Substitutions in a minibinder against a SiaC family protein

The site on the target, a SiaC family regulatory phosphoprotein domain-containing protein from Crocitinomicaceae, posed a problem of mixed chemistry. Clusters of carboxylates lay beside aromatic and aliphatic side chains, so a binder had to cover nonpolar surface while accommodating charges that prefer water. All structures and binding effects described here were computed, and none was measured.

Target sequence: MSVNIEASIKTPAINMSETDGSISIKGISIPEDPHEFYGPLIQAISEYKTTPAERTALNLHLEYFNTSSTLIIRNLIKELHGIKTKTELVVNWFFESDDEDMKEAGEEFALLFADIKFNVTPVDSFA

Starting binder sequence: QETSEERRARLRAERRPNLLPEAIRLIREYAKQYGVDDPLEDLTPESIEEYFQSSGPSNYSDFGVRLLVLMEKRLAAKLAAQ

Structure prediction before any mutation:
């Protein structure tokens, strides 16, 4: 199963490849209906968990996200946490080097999931 | 031509009036997800506003995550007391 959603001004790009075990969320997350927007990804992860790839990477390049997206992101990571014994799971939280707020958000999420490999990694630009 | 830094600053400024109502919604969605009445029973508009101000003015994304962490701790404490 794969998910490919293009970014908009209020919602991120989402790309998932079950073959590669890769999930990418990139951009701005301010959806009016977060459950509707993230629904396809939630469903794809649920199906992926039954026969996951040997390695699974969740890659997050969030320029900004609102409070309602916070719970969605936490729940996505929690679903993947549930299969950490079946796959080599890594979460990569990227932040633009001048974005201290996004760095701190990543560090807080890493604390919630201390038993997952969770990297908080600077980049010059998401471009 | 808006840089990434300028866009983040603009979004933060535009979303500041939404921070408190969004925090209240996050608390209610969390409570609904876990079937509890109030995971943070001392949370009122006044106490959330006080927490927001004491955490600093700048980190709207980090504020939501910090609030989530607080709710996780209090839910765990409530369950342990049963």
């Amino acid at each position: 199963m794969s998910v490919n959603i293009e970014a908009s001004i209020k919602t991120p790009a989402i790309n998932m490849s079950e073959t590669d075990g890769s999930i990418s969320i990139k951009g701005i997350s301010i959806p009016e209906d977060p459950h509707e927007f993230y629904g396809p990804l939630i469903q794809a992860i649920s199906e992926y968990k039954t026969t996951p790839a040997e390695r699974t990477a969740l890659n997050l390049h969030l320029e900004y996200f609102n409070t309602s997206s916070t719970l969605i992101i936490r729940n996505l990571i929690k679903e993947l946490h549930g299969i950490k014994t079946k796959t080599e799971l890594v979460v990569n939280w990227f932040f633009e080097s001048d974005d201290e707020d996004m760095k701190e958000a990543g560090e807080e999420f890493a604390l919630l999931f201390a038993d997952i490999k969770f990297n908080v990694t600077p980049v010059d630009s998401f471009a | 031509q808006e840089t990434s830094e300028e866009r983040r600053a603009r979004l933060r400024a535009e979303r500041r009036p939404n921070l408190l109502p969004e925090a209240i919604r996050l608390i209610r969605e969390y409570a609904k997800q876990y079937g509890v009445d109030d995971p943070l029973e001392d949370l009122t508009p006044e106490s959330i506003e006080e927490y927001f101000q004491s955490s600093g003015p700048s980190n709207y994304s980090d504020f939501g995550v910090r609030l989530l962490v607080l709710m996780e701790k209090r839910l765990a404490a409530k369950l342990a007391a049963q």

The 82-residue binder met the target mainly through helices 1 and 3. Each step was made on the template, the best design up to that point, and compared with it.

1. The R8T/S61F variant's predicted affinity sank far below the template's. Binder Arg8 had formed salt bridges with target Glu96, Asp98 and Asp99, and binder Ser61 had hydrogen-bonded to the backbone of target Phe65. The variant could not be placed reliably, but threonine carries no charge and phenylalanine no hydroxyl, so either loss may have mattered.

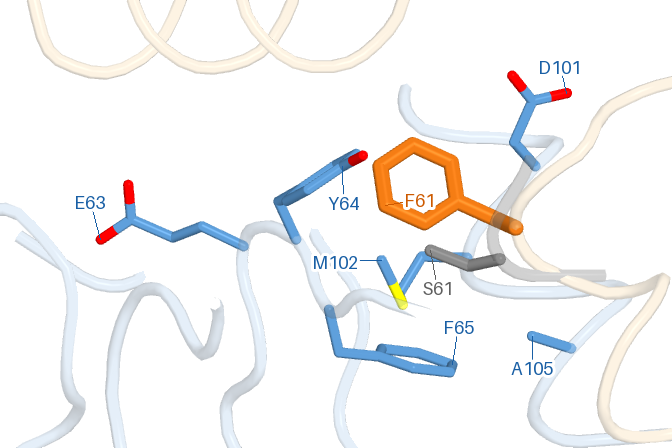
S61F near target Tyr64, Phe65 and Asp101, with the old side chain gray, the new one orange and target residues blue. Here and below, any dashes link polar atoms that lie close in one sampled model; the description keeps to bonds found in a majority of the models.

2. The L11E/Y34F variant lost much of its predicted affinity. In helix 1, Leu11 had rested against target Ile28 and Tyr64, while binder Tyr34 had hydrogen-bonded to target Arg74 and Lys78. No dependable pose emerged. A carboxylate facing a nonpolar patch was one plausible cause, and the missing hydroxyl another.

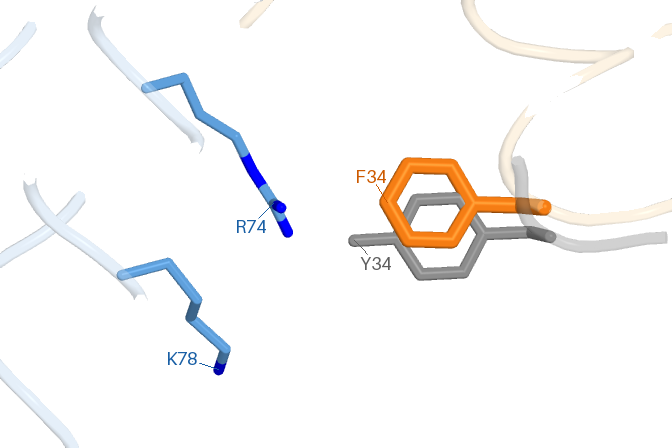
Y34F beside target Arg74 and Lys78.

3. Given L11G, Y34F and S61H, the variant was expected to fall far short of the template. Glycine removed the side chain covering target Ile28 and Tyr64, and the other substitutions removed hydroxyls from hydrogen-bonding positions. The binding geometry was too uncertain to show any new contacts.

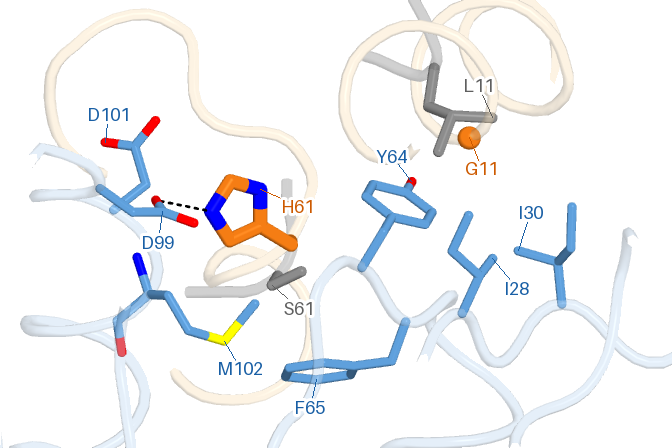
S61H and L11G near target Ile28, Tyr64 and Phe65.

4. For R7Y/L26A, the computed verdict was a severely impaired binder. In helix 1, Arg7 had paired with target Glu63 and lain against target Ile28, while binder Leu26 had covered target Thr67 and Leu71. No trustworthy pose resulted, perhaps because charge and nonpolar bulk were lost together.

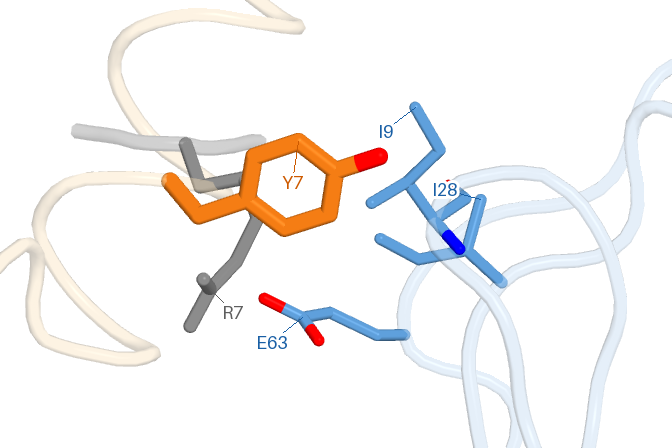
R7Y, laid onto the template's pose, near target Ile9, Ile28 and Glu63.

5. Predicted binding by the S61A/V65I/V69T variant resembled the template's. In helix 3, Ala61 lost the hydrogen bond to target Phe65, Ile65 exchanged contact with target Phe65 for Ala105, and binder Thr69 only grazed target Leu112. These modest changes in size seemed tolerable, but were not kept.

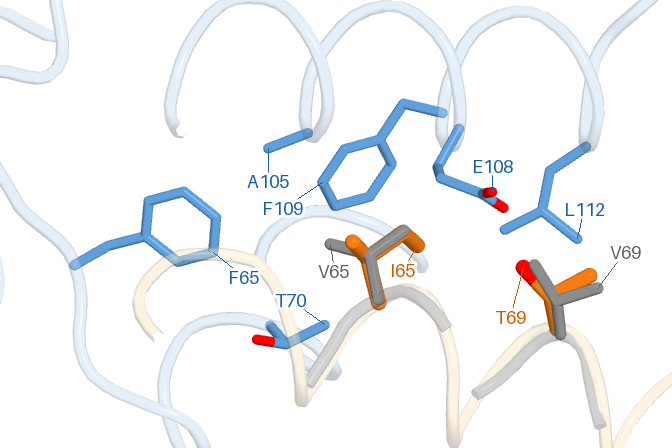
V65I and V69T near target Phe65, Ala105, Phe109 and Leu112.

6. The L26K/Y60F/R66I variant's modelled affinity dropped far below the template's. Binder Lys26 put a charge where leucine had met target Leu71, and binder Ile66 could not keep arginine's salt bridge to target Glu104. Binder Tyr60 had scarcely reached the target, making the other substitutions likelier causes, although no reliable pose supported that reading.

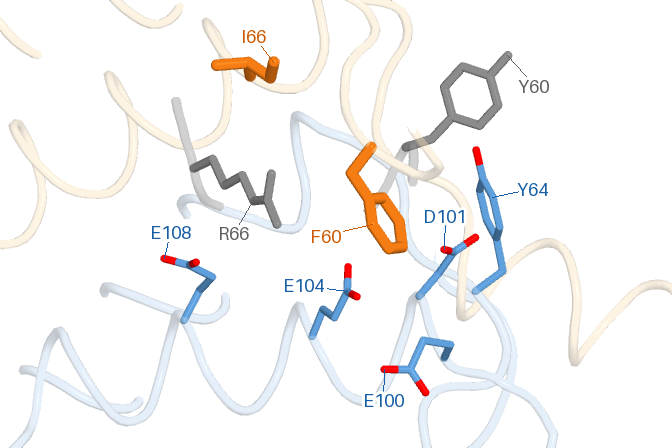
Y60F and R66I, laid onto the template's pose, near target Tyr64, Glu104 and Glu108.

7. The R12H/L68E variant suffered a large loss of predicted affinity. Binder Arg12 had paired with target Asp101, and binder Leu68 had leaned on target Arg74 and Leu112. The new pose was uncertain, but mostly neutral histidine replaces arginine poorly, and glutamate is costly to bury.

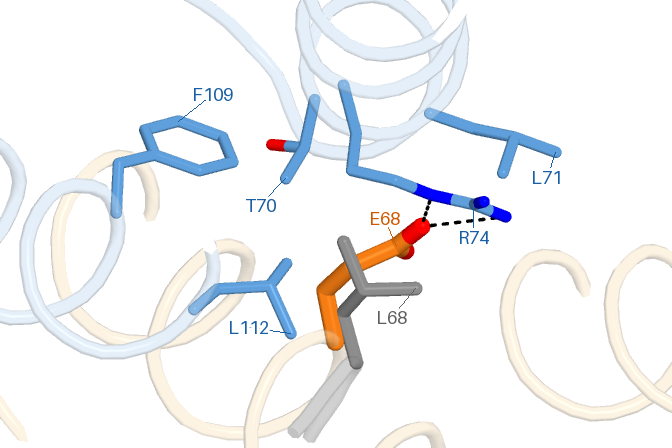
L68E near target Leu71, Arg74 and Leu112.

8. Given R15D and L26M, the variant was expected to surpass the template. Binder Asp15 hydrogen-bonded to target Tyr64, against which arginine had only rested. The flexible binder Met26 kept target Thr67 and Leu71 and also reached Thr70. Elsewhere, binder Glu29 gained a hydrogen bond to target His35, though binder Tyr34 lost one to target Lys78. Helix 1 may have seated better overall, and both substitutions were carried forward.

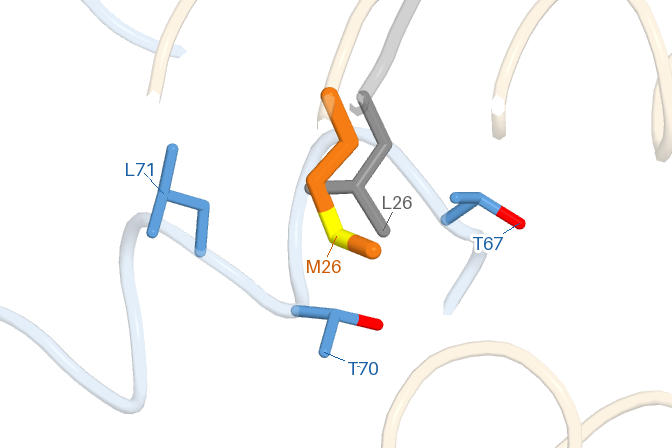
L26M beside target Thr67, Thr70 and Leu71.

9. For L20V/E22Q/S61Q, the computed verdict was an improved binder. Binder Ser61 had by now only brushed the target. Glutamine there reached target Tyr64, Phe65, Asp101 and Met102 and hydrogen-bonded to the Phe65 backbone, while the backbone of binder residues 60 to 62 bonded to target Asp101. A helix's first turn offers free amide groups that suit such a carboxylate. Binder Gln22 added a hydrogen bond to the target's Thr67 backbone, and binder Val20 made no lasting contact. All three entered the template, their contributions unseparated.

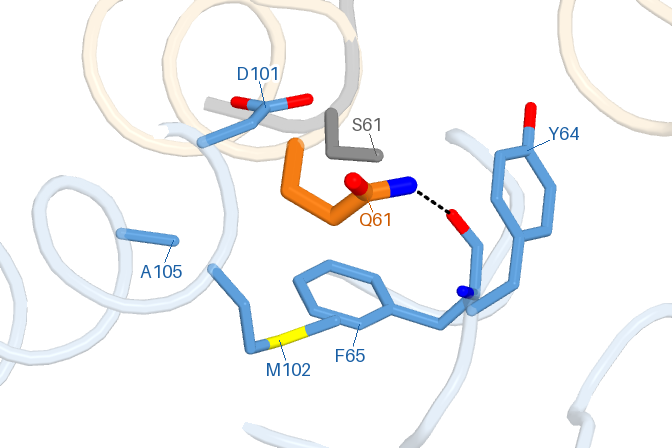
S61Q among target Tyr64, Phe65, Asp101 and Met102.

10. Predicted binding by the Q61T/D62K/L68Y variant trailed the template's. Binder Lys62 gained a salt bridge to target Glu104, and binder Tyr68 a hydrogen bond to target Arg74. However, the shorter Thr61 lost target Tyr64 and the bond to the Phe65 backbone, and binder Met26 left target Leu71. The losses apparently outweighed the gains.

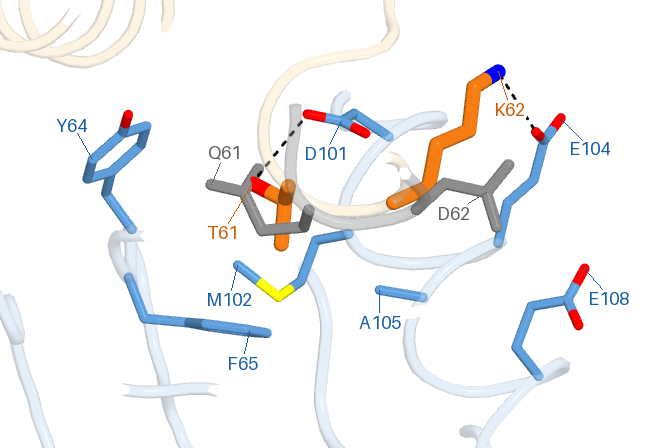
Q61T and D62K near target Phe65, Asp101 and Glu104.

11. The E5A/Q22T/Q33T/N59Q variant's predicted affinity fell below the template's. Binder Ala5 removed a negative charge near target Asp98, and loop position 59 stayed marginal. The threonines, probably too short, lost glutamine's hydrogen bonds to the target's Thr67 backbone and Asn75. Backbone bonds from binder Gln61 and Asp62 to target Asp101 also disappeared.

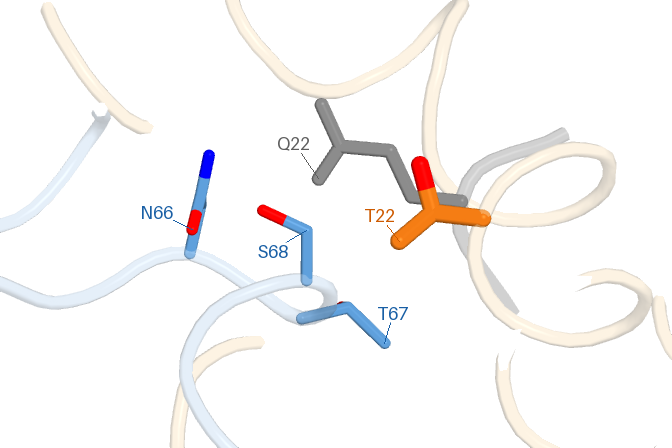
Q22T beside target Asn66, Thr67 and Ser68.

12. The Y34W/D62S variant gained predicted affinity. Binder Asp62 had sat near the like charges of target Glu104 and Glu108. Serine removed that repulsion and added a side-chain hydrogen bond to target Asp101, while binder Arg66 regained a salt bridge to target Glu104. Binder Trp34 gave up tyrosine's contacts with target Arg74, so D62S seemed the likelier contributor, though it was not tested alone. Both were carried forward.

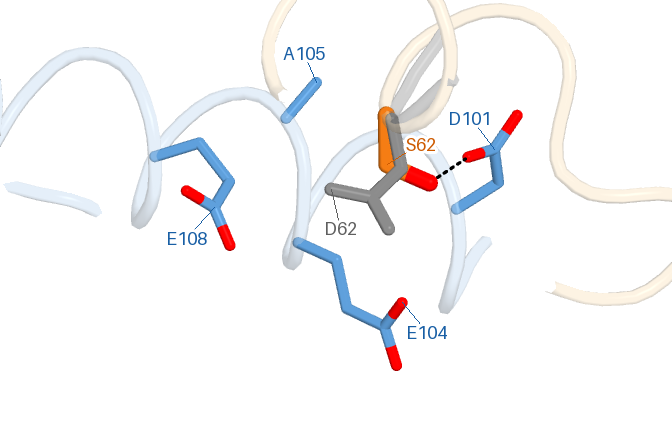
D62S near target Asp101, Glu104 and Glu108.

13. Given E5K, G64S, R66K and V69A, the variant was expected to bind better than the template. Binder Lys5 only skimmed target Asp98 but ended a like-charge pairing. In helix 3, Ser64 hydrogen-bonded to target Thr70, which glycine had hardly reached. Binder Lys66 kept the bridge to target Glu104 but not Glu108, and binder Ala69 still met target Leu112. Charge relief and the new hydroxyl may both have helped, and all four joined the template.

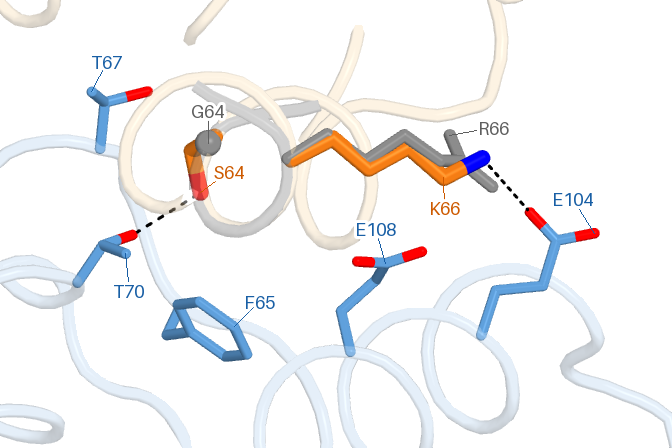
R66K and G64S near target Thr67, Thr70, Glu104 and Glu108.

14. For A13E/D15E/Y30F/F52D, the computed verdict was an impaired binder. Binder Glu15 touched target Ile30 and Tyr64 without aspartate's hydrogen bond. Binder Phe30 lost tyrosine's bond to target Arg74 and most contact with target Leu71. Binder positions 13 and 52 made no steady contact, although F52D might have destabilized helix 2.

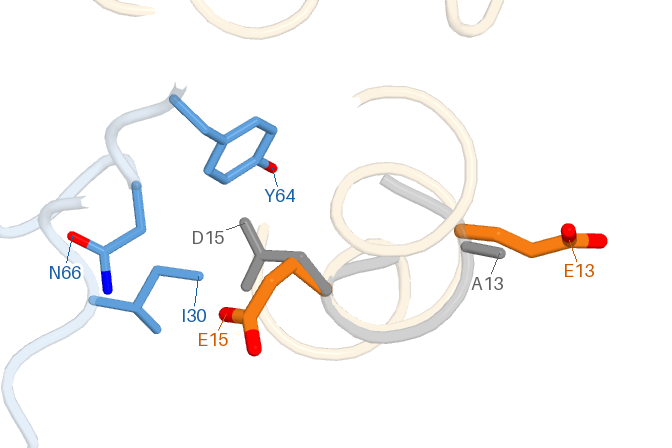
D15E and A13E, with target Ile30, Tyr64 and Asn66.

15. Modelled binding by the L68E/E72H variant lagged far behind the template's. Binder Glu68 formed a salt bridge with target Arg74 but lost leucine's contact with target Leu71, while binder position 72 remained peripheral. As step 7 had also suggested, glutamate may have been too costly to desolvate here, even with a partner charge.

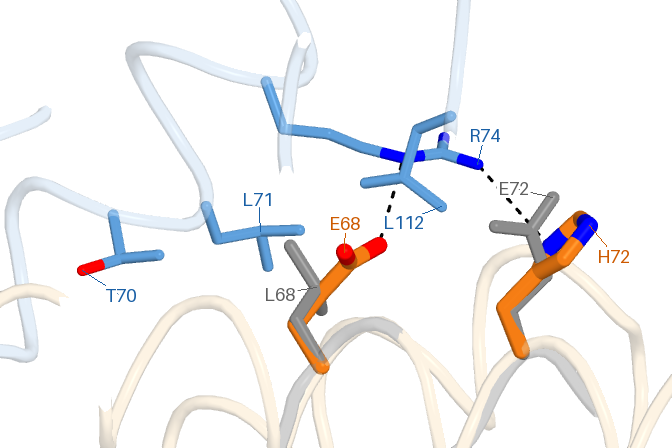
L68E and E72H near target Leu71, Arg74 and Leu112.

16. The R8K/S62K/A69V variant's predicted affinity stayed level with the template's. Binder Lys8 kept the bridges to target Glu96 and Asp99, losing that to Asp98. Binder Lys62 traded a side-chain bond to target Asp101 for a bridge to Glu104, as binder Lys66 switched to target Glu108. Valine met target Leu112 as alanine had. The exchanges apparently balanced, and the template was retained.

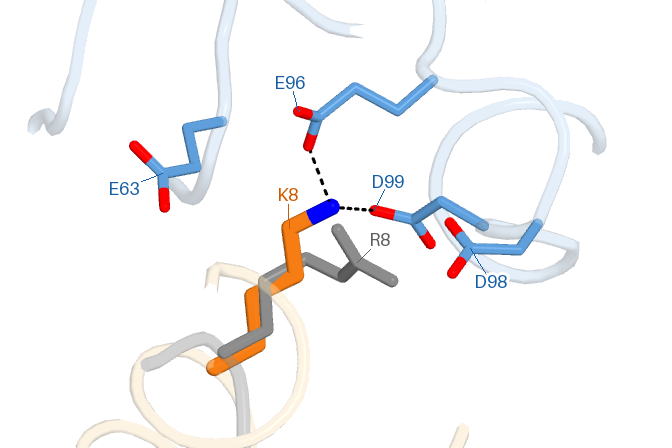
R8K among target Glu63, Glu96, Asp98 and Asp99.

17. The A13E/W34Y variant kept about the same predicted affinity. Binder Glu13 stayed clear of the target, while binder Tyr34 recovered its hydrogen bond to target Arg74. That bond appeared to add little in this setting, and neither substitution was adopted.

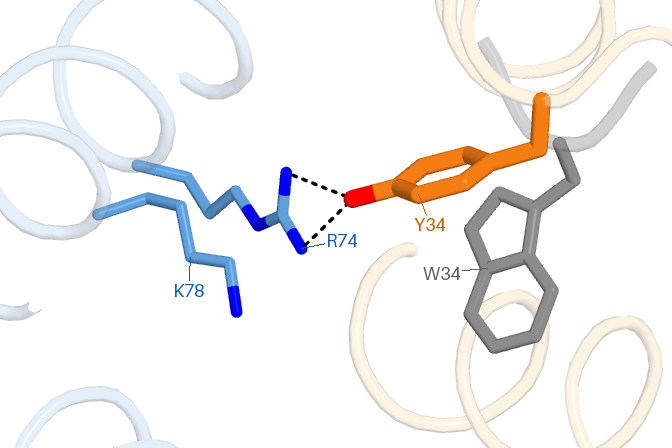
W34Y beside target Arg74 and Lys78.

18. Given R8Y, Y30Q, V65H and L68Y, the variant was expected to bind far more weakly than the template. The pose shifted. Binder Tyr8 lay against target Tyr64, Asp101 and Met102, without arginine's salt bridges, and binder Gln30 lost target Leu71 and Arg74. In helix 3, His65 left target Ala105, and binder Tyr68 left target Arg74 for Thr67 and Thr70. Lost charge pairing and added bulk may have displaced the binder together.

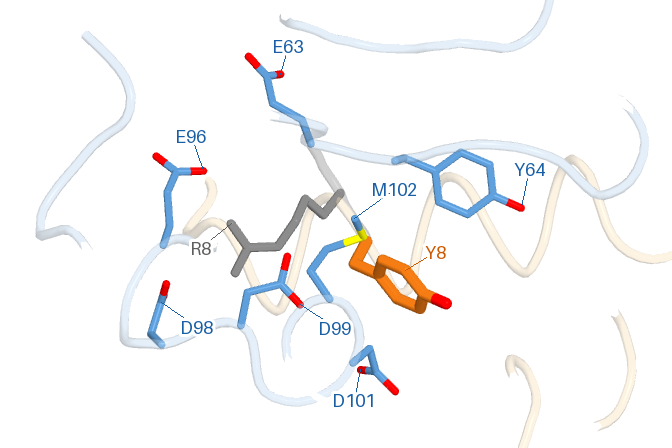
R8Y with target Tyr64, Glu96, Asp99 and Asp101.

The best design came from step 13 and was predicted to bind far better than the start, with a confidently modelled interface. It carried E5K, R15D, L20V, E22Q, L26M, Y34W, S61Q, D62S, G64S, R66K and V69A.

Final binder sequence: QETSKERRARLRAEDRPNLVPQAIRMIREYAKQWGVDDPLEDLTPESIEEYFQSSGPSNYQSFSVKLLALMEKRLAAKLAAQ

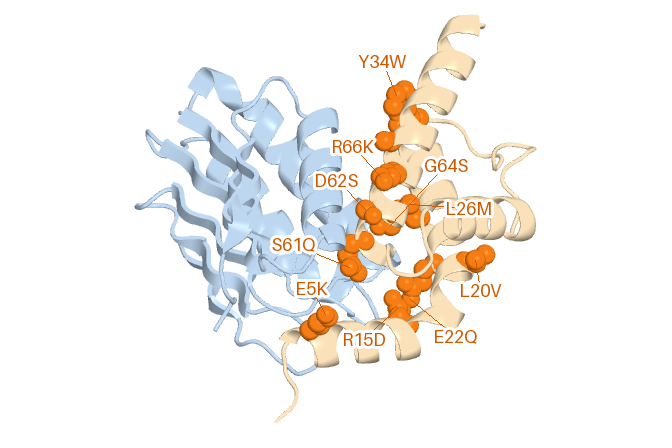
The final complex, with the target pale blue, the binder pale orange and side chains that differ from the start as orange spheres.

Because substitutions always came in groups, the preferences at single positions remained inferences. Along binder helix 1, the predictions favored positive charge at 7 and 8 for target Glu63, Glu96 and Asp99, and nonpolar side chains at 11 and 26. They also favored hydrogen-bonding groups of suitable reach: binder Asp15, Gln22, Tyr30 and Gln33.

Along binder helix 3, they favored Gln61 to reach the target's Phe65 backbone, serines at 62 and 64 for target Asp101 and Thr70, a cation at 66 and leucine at 68. Binder positions 34 and 69 tolerated some variation. The predictions went against variants that put charge at 11, 26 or 68, placed tyrosine at 68, stripped cations from positions facing target carboxylates, or shortened the interface glutamines to threonine.